The starting design is a 63-residue minibinder with three helices, modelled against a bacterial BFN domain-containing protein. Its second helix supplies most of the interface, with support from the first and third. All structures and outcomes described here are computed predictions, not laboratory measurements.

Target sequence: MESKDFVEAREVYIKTDRIQGNMVVLKESENDTHYFLMFVGDAEITAIAKEKGLVEPKRPLTHDLYISILNRSGVVIERVEIFAMQENTYYAKIYVRIQGEEAVFDSRPSDAVALALHQKCPIMVSKKLLRRELSPEEIQEYEMIVRTVKF

Starting binder sequence: SEEEFKRKALAAMEVLREMVEKQTAGKPPEEQELIKEQVRKEGVYIIANIRDGGPLDYAPFNQ

Predicted complex (target, then binder):
Amino acid sequence: MESKDFVEAREVYIKTDRIQGNMVVLKESENDTHYFLMFVGDAEITAIAKEKGLVEPKRPLTHDLYISILNRSGVVIERVEIFAMQENTYYAKIYVRIQGEEAVFDSRPSDAVALALHQKCPIMVSKKLLRRELSPEEIQEYEMIVRTVKF
Amino acid sequence: SEEEFKRKALAAMEVLREMVEKQTAGKPPEEQELIKEQVRKEGVYIIANIRDGGPLDYAPFNQ
Repeated sequence: MESKDFVEAREVYIKTDRIQGNMVVLKESENDTHYFLMFVGDAEITAIAKEKGLVEPKRPLTHDLYISILNRSGVVIERVEIFAMQENTYYAKIYVRIQGEEAVFDSRPSDAVALALHQKCPIMVSKKLLRRELSPEEIQEYEMIVRTVKF
Repeated sequence: SEEEFKRKALAAMEVLREMVEKQTAGKPPEEQELIKEQVRKEGVYIIANIRDGGPLDYAPFNQ
């Protein structure tokens, strides 16, 4: 189910940074100035990196194993959605079909992204979760506005 | 208009202040400062969203 409140992330980028940690960036297109950003752990970034062909682990990762079981069991992952944030935690859903019946499962976004890359199914991101690249001038201006309110 | 933007931005910042009060209530000072720092960073992007005419239910406010 697609709606005007979601975009399909057709580009998935990953970056590791010793200070900022592991980042996953999702964009509708390469040149889009809007993006979704999440921070993930080492295991999660490795899984995504493997699905992008950037690393080749010597042993099956956890998600490799259960995808194999799902494929043998006739479970089809049709799409994933990253749809909300609460208390600095992002929430995702995995939409599947099990023997012709639709089912929806709660998931971490990092797991949902890895599964979607493996299955080559759509990754949908709520527009309300997207950020825009800002110029230094915009950052300065907006920081001044944020300072008008005391925490 | 610029006047409309500023009005919306200040209103959004008041919502942010209320959210910080709720999230920091009863927490240790170190955790409070982490929350405040994160909210300040998100505030910049909330302002940018308002400038761009983006969705009113921008996710940082839906905690």

The binder's Val44, Ile47 and Ala48 gather around Tyr142 on a target helix, while its Val20, Lys36, Val39 and Arg40 surround the target's terminal Phe151. Binder residues Glu42, Arg51 and Asp52 form salt bridges with target Arg131, Glu141 and Arg132, respectively. Each round mutates the best design so far and is compared with it.

Round 1 combines Gly43→Leu and Arg51→Lys in helix 2, where the glycine grazes target Val146 and the arginine pairs with target Glu141. Predicted affinity decreases. Lys51 keeps the salt bridge and meets target Tyr142, and Leu43 rests on Val146, but binder Met13 loses its contact with Val146 and binder Lys36 its hydrogen bond to target Phe151. The leucine may crowd its neighbours, although the two mutations' effects cannot be separated.

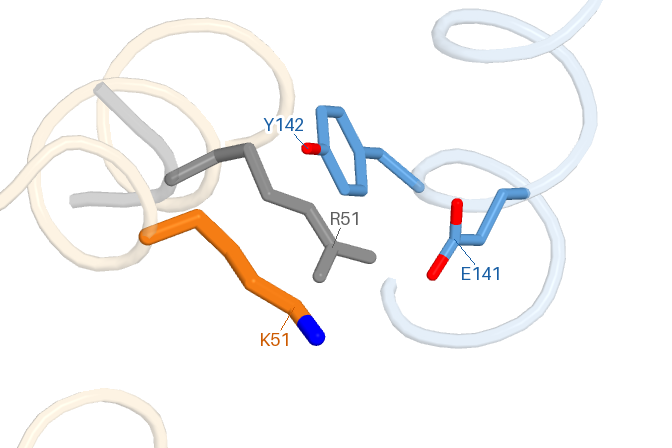
Arg51→Lys beside target Glu141 and Tyr142, with the old side chain gray, the new one orange and target residues blue. The close-ups each come from a single predicted structure, whose polar contacts are dashed; only those that persist from model to model count as bonds in the text.

Round 2 makes Ile47→Pro at a helix 2 position lying against target Tyr142 and Ile145. Predicted affinity decreases sharply, and no reliable pose emerges. Proline lacks the backbone amide hydrogen that a helix needs, so it probably distorts this one while also removing hydrophobic contact.

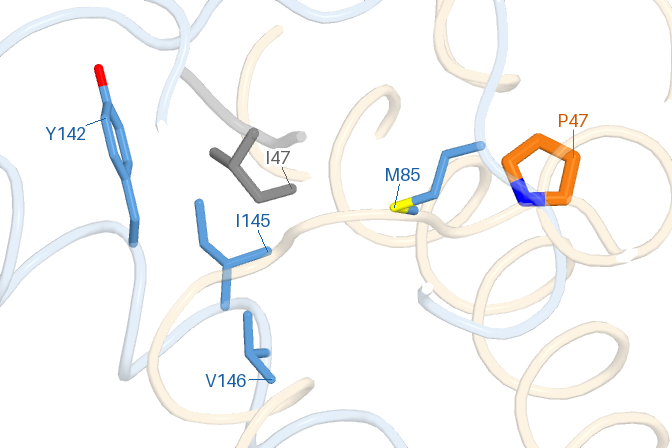
Ile47→Pro with target Met85, Tyr142, Ile145 and Val146.

Round 3 tries Gly43→Ile alone, again at the glycine beside target Val146. The result is a large decrease in predicted affinity, and the binder cannot be placed with confidence. Together with the leucine variant, this suggests that there is little room here for a bulky side chain.

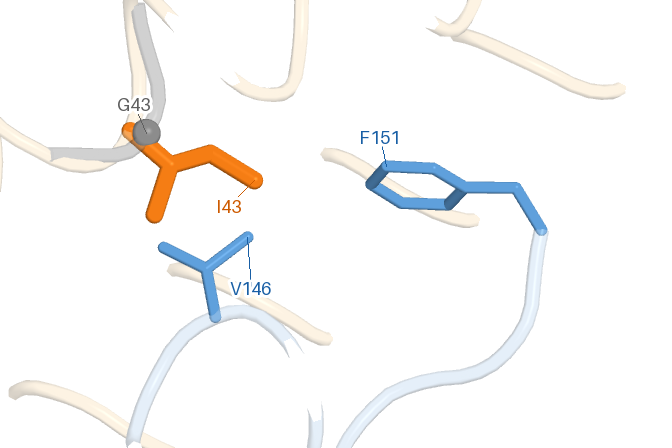
Gly43→Ile near target Val146 and Phe151.

In round 4, Asn62→His alters a helix 3 residue that only brushes target Met85 and Lys128. Predicted affinity is essentially unchanged, and the mutation is not kept. His62 hydrogen-bonds to target Asn88, but at the interface edge such a bond may merely replace one to water.

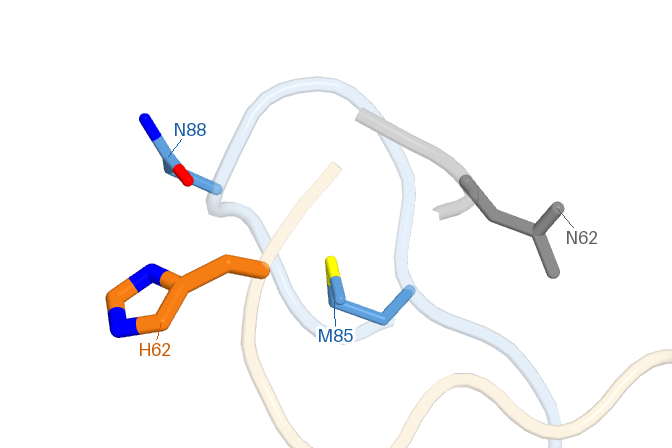
Asn62→His with target Met85 and Asn88.

Round 5 pairs Tyr45→Gln with Ala48→Arg in helix 2. The tyrosine lies against target Arg131 and Leu134, and the alanine against target Leu134 and Tyr142. Predicted affinity decreases steeply. With no dependable pose the cause is uncertain, but losing an aromatic ring and forcing a long, charged chain into a snug hydrophobic site could both contribute.

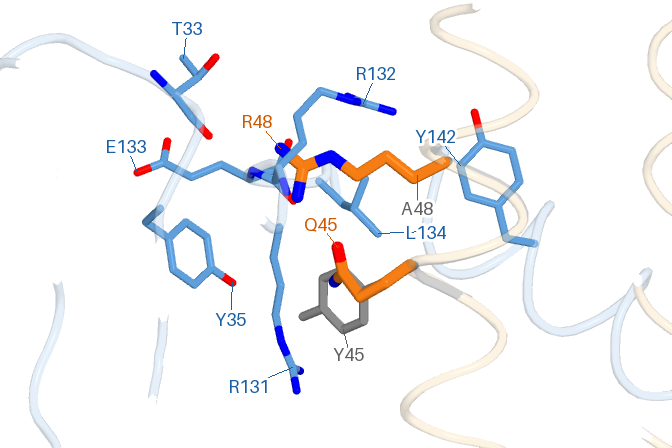
Tyr45→Gln and Ala48→Arg among target residues including Arg131, Leu134 and Tyr142.

Round 6 changes only that tyrosine, through Tyr45→Ile. Predicted affinity decreases. Ile45 still meets target Arg131 but not Leu134, the pose shifts, and binder Glu42 loses its salt bridge to Arg131. The shorter, branched side chain seems unable to span both target residues as the ring does.

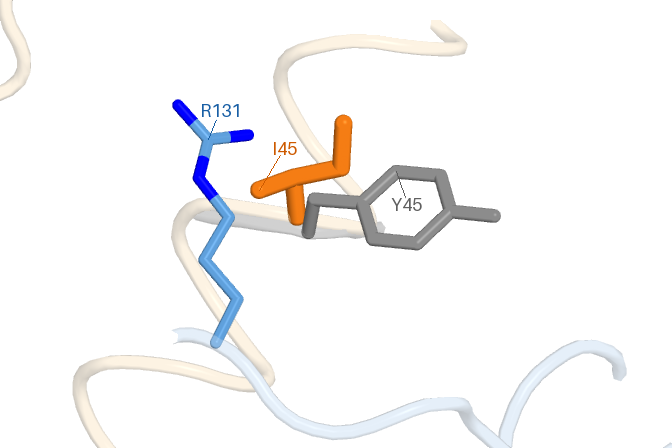
Tyr45→Ile beside target Arg131.

Round 7 tests Tyr45→Glu, putting an acid where the ring contacts target Arg131 and Leu134. Here too, predicted affinity decreases. The binder adopts a different pose, in which Glu45 pairs with target Lys15 and sits near the like-charged target Asp17. A charge complementary to Arg131 is apparently no substitute for the ring's broad surface.

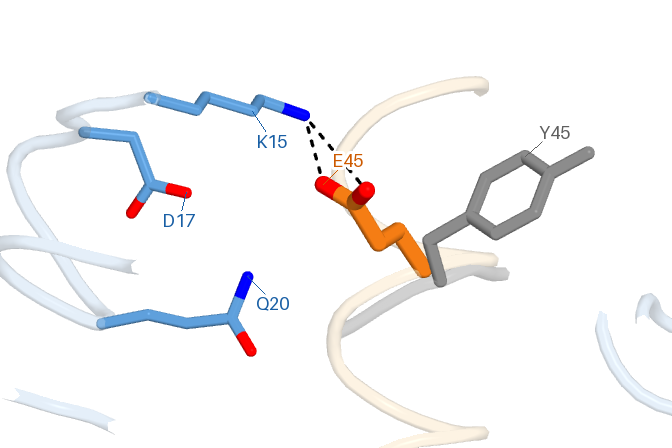
Tyr45→Glu with target Lys15, Asp17 and Gln20.

Round 8 brings Pro28→Asp, in a loop with no steady contact, and Ala59→Leu, where helix 3 skims target Met85, Lys128 and Leu129. Predicted affinity stays about level. Binder Leu16 gains contact with target Phe151, but Asp28 remains unengaged and Leu59 only grazes target Met85 and Asn88, probably too lightly to matter.

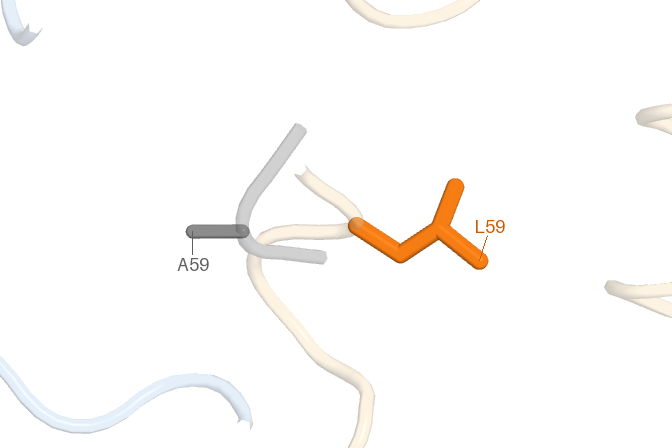
Ala59→Leu, with no target residue close enough to be drawn.

In round 9, Val20→Met lengthens a helix 1 side chain that rests on target Phe151. There is no appreciable change in predicted affinity, so the starting design remains the best so far. Met20 keeps the contact, although binder Val39 loses its own with Phe151 and binder Lys36 loses its hydrogen bond. Either hydrophobic residue appears to serve.

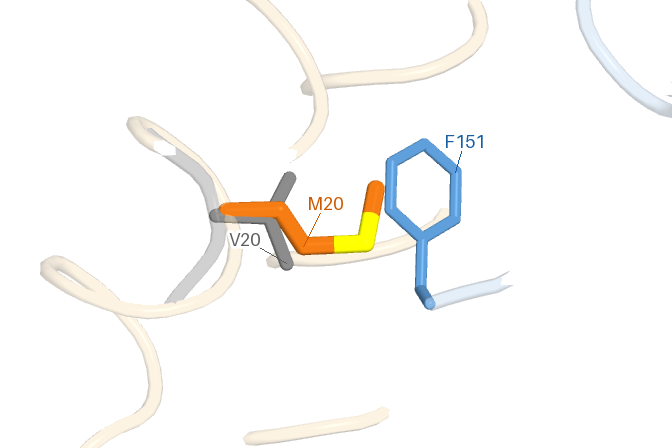
Val20→Met beside target Phe151.

Round 10 combines Gln38→Arg and Val39→Ala in helix 2. The glutamine has no lasting partner, while the valine touches target Phe151. Predicted affinity increases, and both mutations are carried forward. Arg38 hydrogen-bonds to the backbone of target Ile19, which binder Glu37 now touches too. Ala39 still meets Phe151, joined by binder Leu16. Arginine's reach and the room freed by alanine may both help, but neither is tested alone.

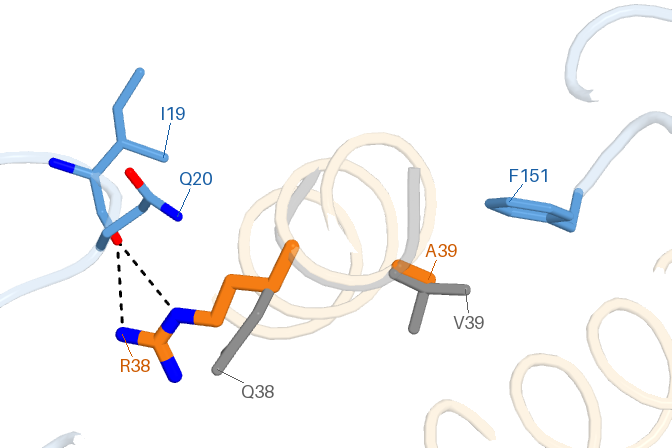
Gln38→Arg and Val39→Ala with target Ile19, Gln20 and Phe151.

Round 11 makes Arg38→Lys, at the residue bonded to target Ile19, and Arg40→Pro, at one lying across target Val146 and Phe151. A decrease in predicted affinity follows. Lys38 touches target Phe39 instead of bonding to Ile19, and Pro40 retains only Phe151. The lost bond, strain from proline within helix 2, or both could be responsible.

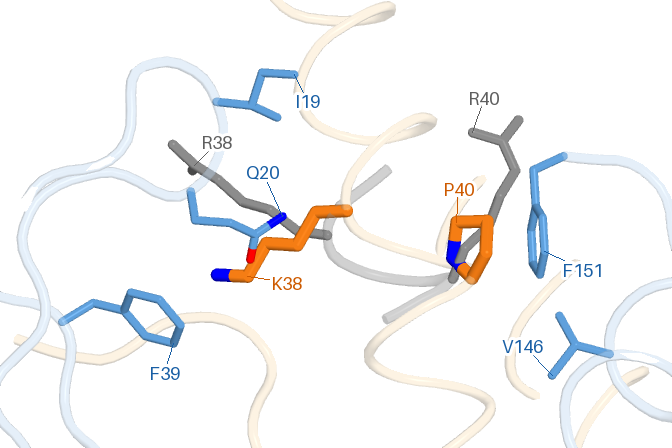
Arg38→Lys and Arg40→Pro with target Ile19, Gln20, Phe39, Val146 and Phe151.

Round 12 introduces Gly54→Lys in the loop after helix 2, where the glycine makes no consistent contact. Predicted affinity increases greatly, making this the best design so far. Lys54 hydrogen-bonds to the backbone of target Leu130, and nearby binder Asp57 now touches target Met85 and bonds to target Tyr90. The long lysine plausibly anchors the loop and helps position its neighbours.

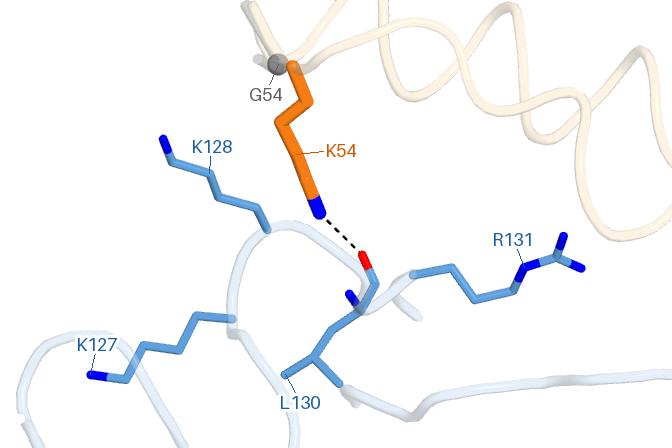
Gly54→Lys with target Lys127, Lys128, Leu130 and Arg131.

Round 13 pairs Leu16→Trp, in helix 1 against target Phe151, with Ile47→Tyr, against target Tyr142 and Ile145. Predicted affinity decreases by a wide margin. Both new rings keep those partners, but binder Phe5 loses Tyr142 and Ile145, and binder Lys36 no longer bonds to Phe151. Extra bulk at either site may displace neighbouring side chains.

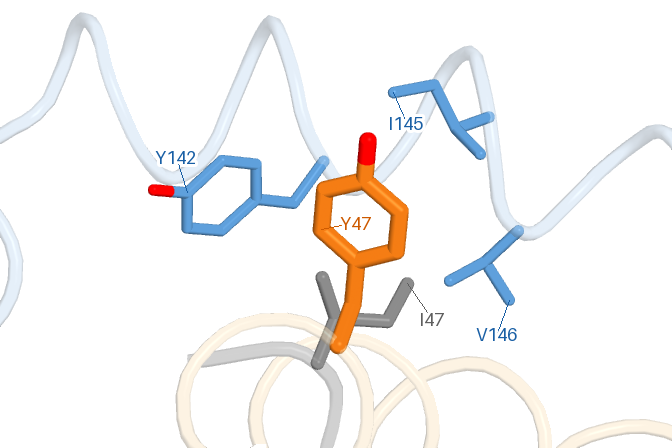
Ile47→Tyr with target Tyr142, Ile145 and Val146.

Round 14 tries Ala48→Phe and Asn62→Gln. The alanine nestles against target Leu134 and Tyr142, and the asparagine by now bonds to the backbone of target Asn88. Predicted affinity decreases sharply, leaving no trustworthy pose. Crowding at position 48 would fit both this and the arginine variant, though each carries a second mutation.

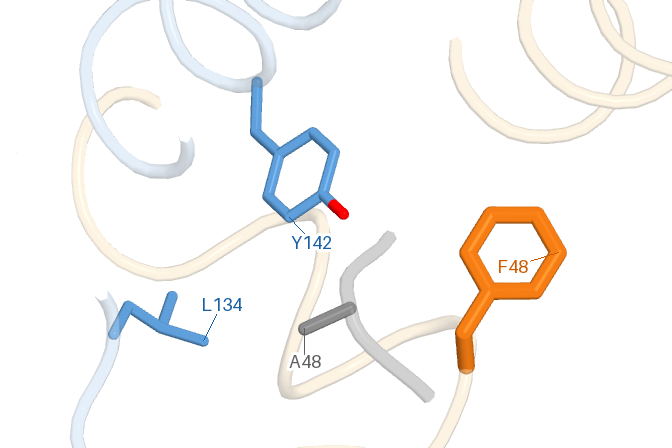
Ala48→Phe beside target Leu134 and Tyr142.

In round 15, Arg40→Asp changes the residue on target Val146 and Phe151, and Val44→Ile the one on target Tyr142 and Glu143. Predicted affinity holds roughly steady, and neither is kept. Ile44 additionally reaches target Leu134 and Ile139, while the shorter Asp40 gives up Val146. A gain and a loss may cancel, or both may be minor.

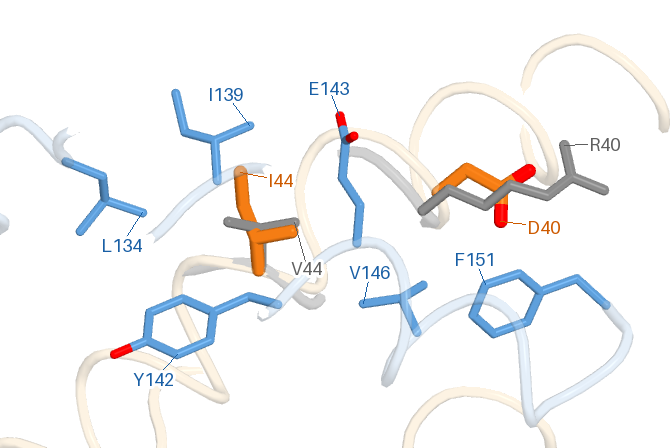
Arg40→Asp and Val44→Ile with target Leu134, Ile139, Tyr142, Glu143, Val146 and Phe151.

Round 16 joins Leu56→Val, at a loop residue that brushes target Met85, with Tyr58→Gly, where helix 3 rests on target Asn88. Predicted affinity decreases. Val56 has no stable contact, and Gly58 only skims Met85. Removing the ring probably costs packing and glycine may loosen the helix, though the valine could also contribute.

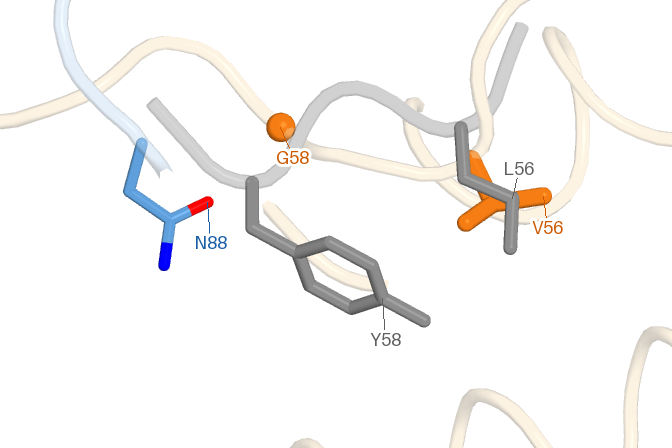
Leu56→Val and Tyr58→Gly with target Asn88.

The best design overall carries Gln38→Arg, Val39→Ala and Gly54→Lys. Its predicted affinity is far higher than that of the starting design, and its interface is modelled with confidence.

Final binder sequence: SEEEFKRKALAAMEVLREMVEKQTAGKPPEEQELIKERARKEGVYIIANIRDGKPLDYAPFNQ

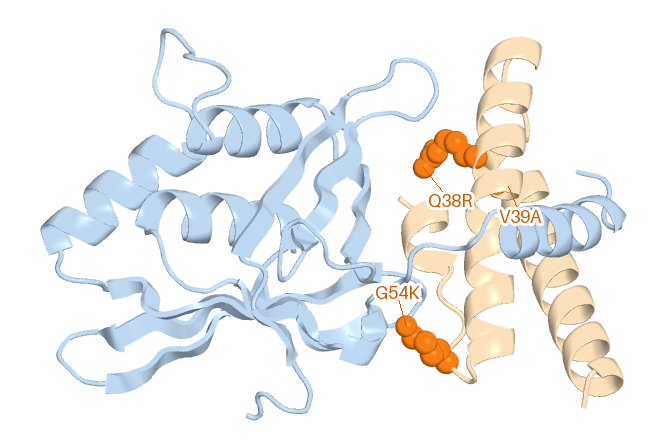
The final complex, with the target pale blue, the binder pale orange and side chains that differ from the start as orange spheres.

Against this target, the predictions favor an unbroken helix 2 with closely fitted hydrophobic side chains. Binder Val44, Ile47 and a small Ala48 cover target Tyr142 and its surroundings, and the aromatic Tyr45 spans target Arg131 and Leu134. Moderately sized or small nonpolar residues at binder positions 16, 20 and 39 cradle target Phe151, while binder Glu42, Arg51 and Asp52 match the target's charges. At the edges, the predictions favor long, basic side chains that reach the target's backbone: most clearly Lys54, and possibly Arg38, whose gain comes together with Ala39.

They argue against proline in helix 2, bulk at binder position 43, and shorter non-aromatic replacements for Tyr45. With less certainty, because the mutations come in pairs, they also disfavor large side chains at binder position 48, aromatic rings at 16 and 47, and glycine in place of Tyr58.